# Side-chain replacements in a nanobody against an archaeal nucleotidyl transferase

The target is an archaeal polymerase nucleotidyl transferase domain-containing protein.

Target: MTVRQAILTGSRATGSYLEDSDVDLIIVSDDFSKMQLPERLRYLQKQWKSKIPLEAFGYTVDEFATLRRKSTYVKEAVRTGIVLVDRRTPTTS

Starting nanobody, numbered sequentially: QVQLQESGGGLVQAGGSLRLSCAASGGSISDLNVGWFRQAPGKEREFVAASYWLGGSTYYADSVRGRFTISRDNAKNTVYLEMNSLKPEDTAVYYCAAGDPGGTSVSRPRSYDFWGQGTQVTVSS

All structures and binding effects here are computed predictions, not measurements.

## Glycine in place of Ser57, glutamate in place of Asp100

With these replacements, predicted binding weakens sharply. In the parent, initially the starting nanobody, CDR2's Ser57 hydrogen-bonds to target Gln36, and CDR3's Asp100 to target Ser71 and the backbone of Thr72 and Tyr73. Glutamate may overreach that site, but the candidate has no reliable pose, and neither change is isolated.

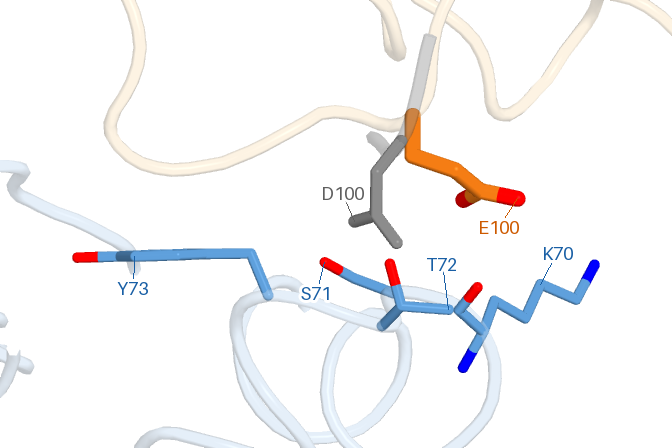
Glutamate in place of Asp100 near target Ser71, Thr72 and Tyr73, with old side chains gray, new ones orange and target residues blue. Here and below, any dashes link polar atoms that lie close in one sampled model; the text goes by what most predictions agree on, which may be fewer bonds.

## Asparagine in place of Gly103, threonine in place of Ser105

This candidate is predicted to engage the target far more tightly than the parent. Gly103 only grazes target Phe57, whereas asparagine packs against it. Position 105 stays in light contact, now with target Leu41 and Phe57. Better coverage of this hydrophobic strand residue may outweigh lost hydrogen bonds to target Gln36 and Ser71. Both replacements carry forward.

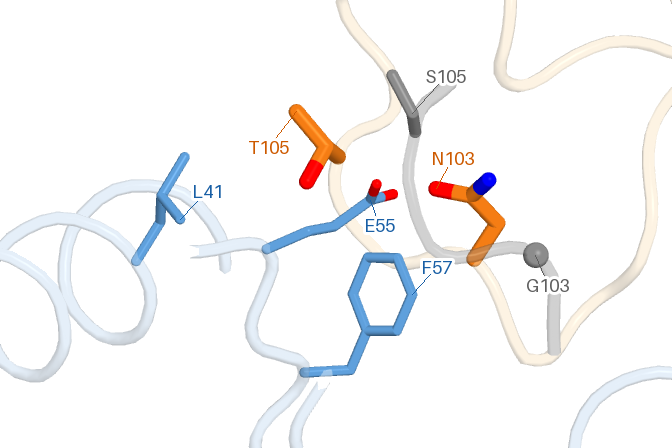
Asparagine in place of Gly103 and threonine in place of Ser105, near target Leu41, Glu55 and Phe57.

## Alanine in place of Asn103

Affinity probably sinks far below the parent's. Alanine touches target Tyr73 instead of Phe57, the pose shifts, and Asp100 loses its hydrogen bond to the target's Tyr73 backbone. A methyl group seems too small here, so asparagine stays.

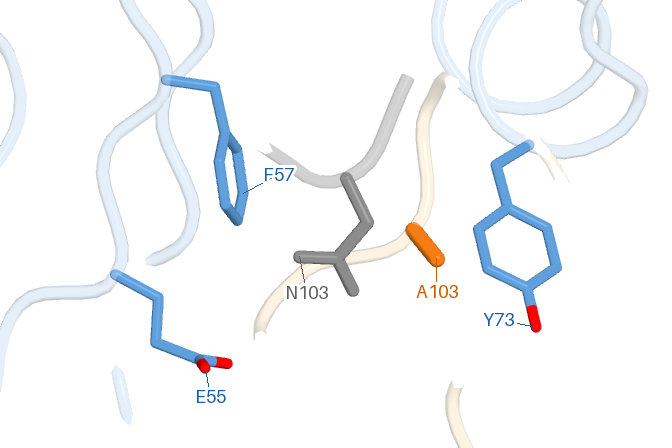
Alanine in place of Asn103, near target Phe57 and Tyr73.

## Leucine in place of Thr104

With leucine here, binding should strengthen. Threonine packs against target Leu37 and Tyr59; leucine keeps both and adds Leu41 and Phe57. Its larger, nonpolar side chain appears to suit this hydrophobic patch spanning helix and strand. This candidate becomes the parent.

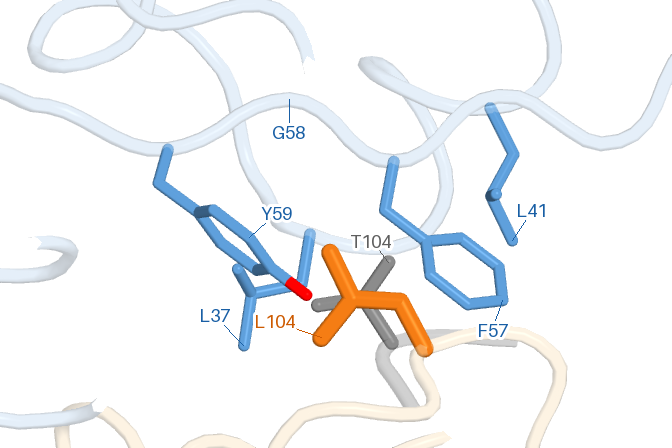
Leucine in place of Thr104, among target Leu37, Leu41, Phe57 and Tyr59.

## Alanine in place of Asp31, leucine in place of Tyr52, threonine in place of Pro101

The modelled candidate holds the target far less tightly and has no dependable pose. In the parent, which is retained, CDR1's Asp31 forms a salt bridge with target Lys70, Tyr52 rests on target Leu37 and Pro38, and Pro101 on target Leu67 and Ser71. Losing the charge, the aromatic ring or proline's rigidity could each matter.

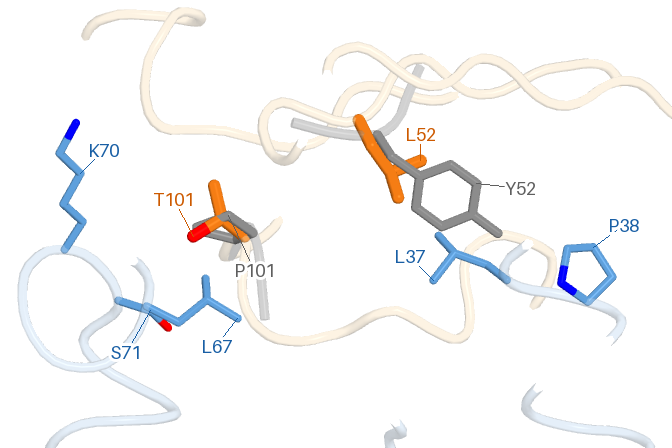
Leucine in place of Tyr52 and threonine in place of Pro101, near target Leu37, Pro38, Leu67 and Ser71.

## Leucine in place of Trp53, valine in place of Asn103, isoleucine in place of Pro109

Affinity probably rises above the parent's. Valine keeps asparagine's contact with target Phe57 and adds Tyr73, a plausible fit between aromatic rings, while Thr105 settles against target Leu41 and Phe57. Leu53 gives up most of tryptophan's packing on target Thr66, Leu67 and Lys70, and position 109 makes no lasting contact before or after. No replacement can take sole credit, and all carry forward.

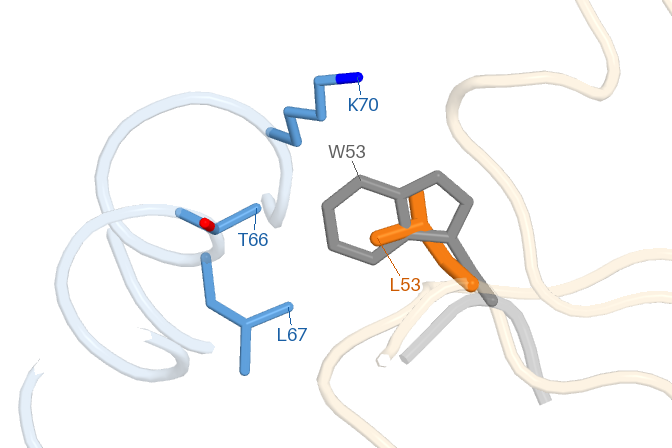
Leucine in place of Trp53, near target Thr66, Leu67 and Lys70.

## Tryptophan in place of Asp31, Gly102 and Leu104

Binding should weaken greatly, and no convincing pose emerges. The parent's Gly102 hydrogen-bonds through its backbone to target Tyr59, and Leu104 already occupies the neighbouring patch. Bulky rings may not fit there, and Asp31's salt bridge is also forfeited. The parent stands.

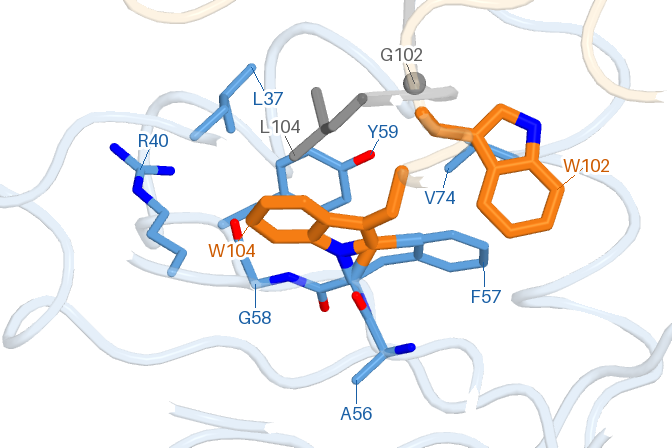
Tryptophan in place of Gly102 and Leu104, near target Leu37, Phe57, Tyr59 and Val74.

## Tryptophan in place of Asp31 and Pro101, phenylalanine in place of Leu104

This candidate is expected to bind far less tightly and is dropped. It again removes the charge facing target Lys70, and it puts aromatic bulk where proline meets target Leu67 and leucine meets target Phe57. Crowding is plausible, but without a trustworthy pose the cause stays open.

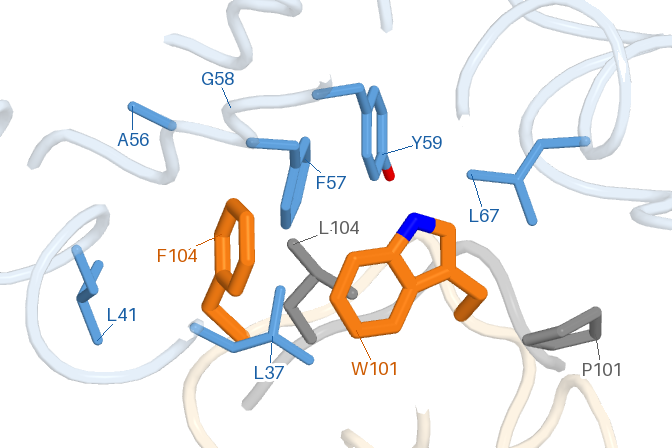
Tryptophan in place of Pro101 and phenylalanine in place of Leu104, near target Leu37, Phe57, Tyr59 and Leu67.

## Phenylalanine in place of Tyr59, asparagine in place of Asp100, glutamine in place of Gly102

Predicted affinity falls far below the parent's, with no reliable pose. The nanobody's Tyr59, which packs on target Pro38, loses its hydroxyl, and position 102 gains bulk. Asparagine removes a charge that probably suits the backbone NH groups at the start of the target's Thr72 helix. None is kept.

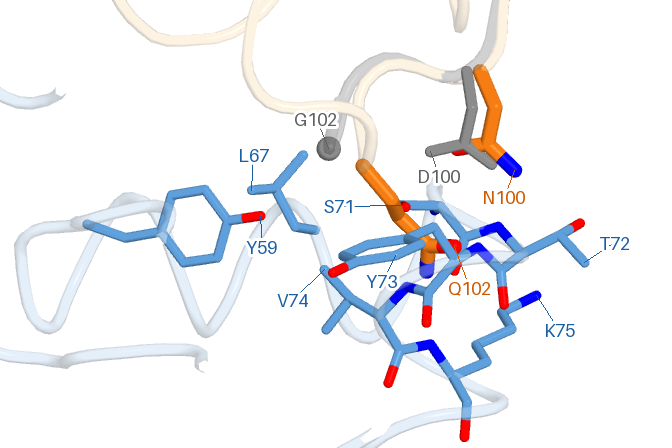
Asparagine in place of Asp100 and glutamine in place of Gly102, laid onto the parent's pose near target Tyr59, Ser71, Thr72 and Tyr73.

## Asparagine in place of Gly102

With this replacement alone, binding should weaken markedly. Asparagine preserves the backbone hydrogen bond to target Tyr59 and reaches Tyr73, but Val103 loses its packing on target Phe57 and Tyr73. A side chain here apparently displaces its neighbour, so glycine stays.

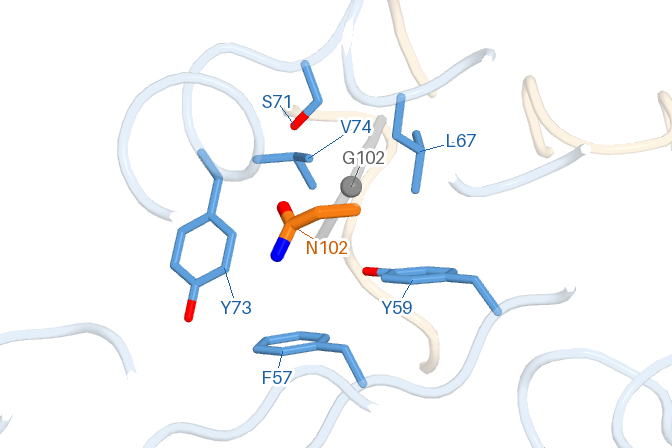
Asparagine in place of Gly102, near target Phe57, Tyr59 and Tyr73.

## Asparagine in place of Tyr59, aspartate in place of Gly102, isoleucine in place of Thr105

The candidate is predicted to engage far less tightly, finds no credible pose and is set aside. It removes the ring lying on target Pro38 and enlarges the residue touching target Leu41 and Phe57. Aspartate also brings charge into largely nonpolar surroundings, though the effects cannot be separated.

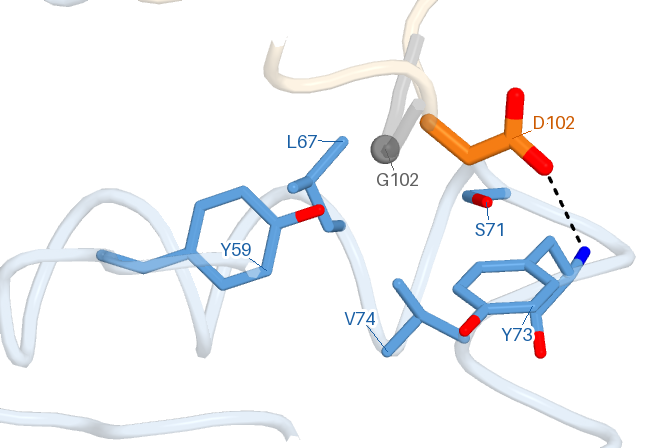
Aspartate in place of Gly102, near target Tyr59, Leu67, Tyr73 and Val74.

## Aspartate in place of Ser57

Affinity probably stays about level with the parent's. Serine only brushes target Leu37, while aspartate packs against it and hydrogen-bonds to its backbone. The cost of stripping water from a carboxylate may cancel that gain. Serine remains.

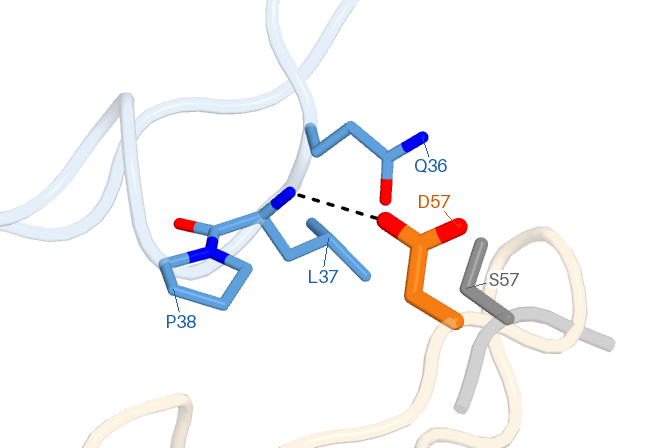
Aspartate in place of Ser57, near target Gln36, Leu37 and Pro38.

## Glutamine in place of Leu53, proline in place of Asp100

Binding should weaken substantially. Gln53 loses leucine's faint contact with target Thr66 and Lys70. Proline still touches target Tyr73 but cannot reproduce aspartate's hydrogen bonds, the likelier loss. The pose shifts and Asp31's salt bridge breaks. The parent is kept.

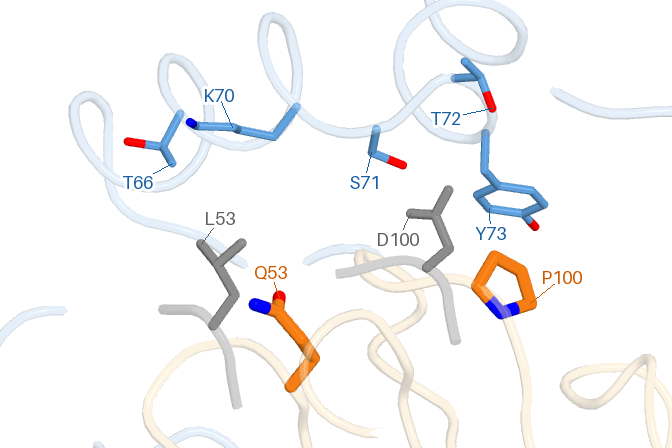
Glutamine in place of Leu53 and proline in place of Asp100, near target Thr66, Lys70, Ser71 and Tyr73.

## Threonine in place of Gly102, leucine in place of Val103

The modelled candidate binds far less tightly and is discarded. Threonine adds packing on target Leu67, Tyr73 and Val74, yet Leu103 merely skims target Phe57, and Thr105 lifts off target Leu41 and Phe57. As with asparagine at 102, new contacts seem to cost those further along the loop, though leucine may share the blame.

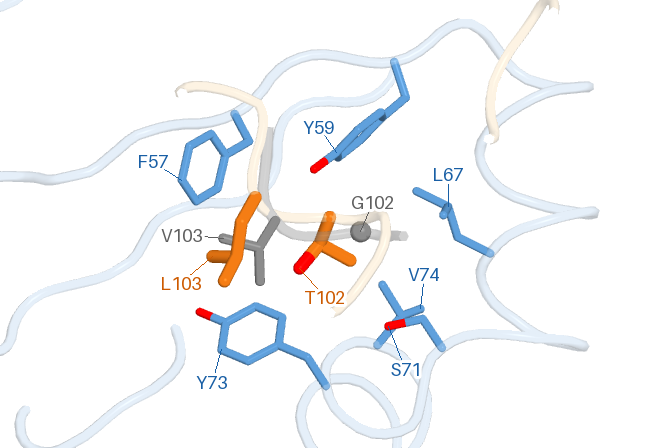
Threonine in place of Gly102 and leucine in place of Val103, near target Phe57, Leu67, Tyr73 and Val74.

## Threonine in place of Ser57

Predicted affinity is roughly unchanged. Threonine's extra methyl group turns a glancing contact with target Leu37 into packing, and Pro101 reaches target Lys70, without evident benefit. Position 57 appears tolerant of small polar residues, and serine stays.

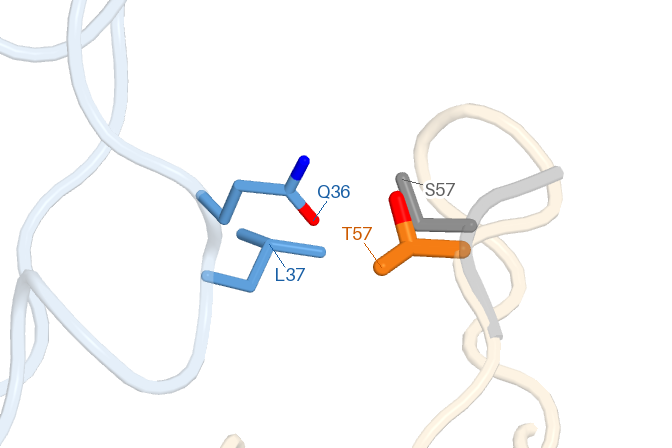
Threonine in place of Ser57, near target Gln36 and Leu37.

## Tyrosine in place of Leu54

With tyrosine here, binding should weaken. Leucine packs on target Leu37, Glu63 and Leu67. Tyrosine keeps Glu63 and gains Thr66 but leaves both leucines, suggesting that a branched aliphatic side chain fits better. The parent is retained.

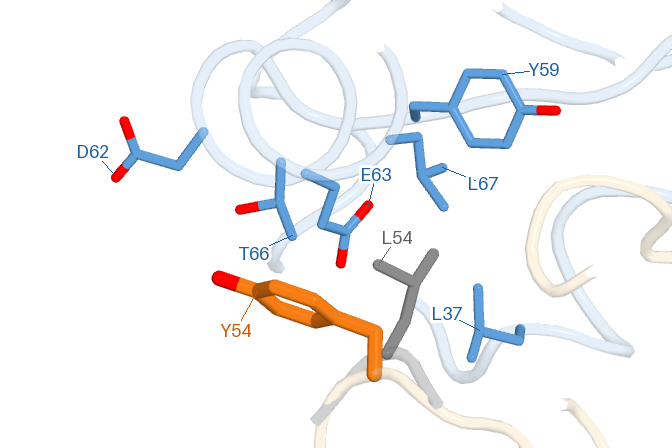
Tyrosine in place of Leu54, near target Leu37, Glu63, Thr66 and Leu67.

## The resulting design and the target's preferences

The best design carries Leu53, Val103, Leu104, Thr105 and Ile109. It has a confidently modelled interface and is predicted to bind far better than the starting nanobody.

Final sequence: QVQLQESGGGLVQAGGSLRLSCAASGGSISDLNVGWFRQAPGKEREFVAASYLLGGSTYYADSVRGRFTISRDNAKNTVYLEMNSLKPEDTAVYYCAAGDPGVLTVSRIRSYDFWGQGTQVTVSS

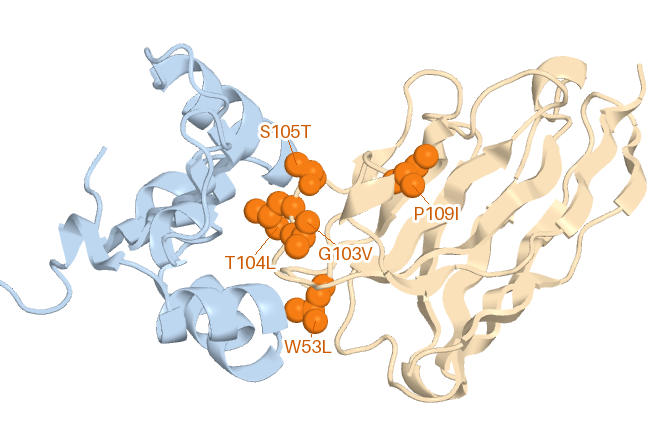
The whole final complex, with the target pale blue, the nanobody pale orange and side chains that differ from the start as orange spheres.

The predictions favor medium-sized, largely nonpolar CDR3 side chains on the target's hydrophobic surface: Val103 against Phe57 and Tyr73, Leu104 against Leu37, Phe57 and Tyr59, and Thr105 against Leu41 and Phe57. Just before them, they favor Asp100 hydrogen-bonding to the target's Ser71–Tyr73 segment, Pro101 on target Leu67, and glycine at 102, whose backbone binds target Tyr59.

In CDR2, they favor leucine at 54, while Tyr52 and Tyr59 supply rings against target Pro38. Asp31 and Arg108 pair with target Lys70 and Glu55, respectively. Position 57 accepts serine, threonine or aspartate about equally.

The clearest things to avoid are asparagine at 102, alanine at 103 and tyrosine at 54. Other side chains at 102, aromatic rings at 104 and replacements of Asp31, Asp100 or Pro101 also fare poorly in the predictions, but appear only alongside other changes, so those warnings are less certain.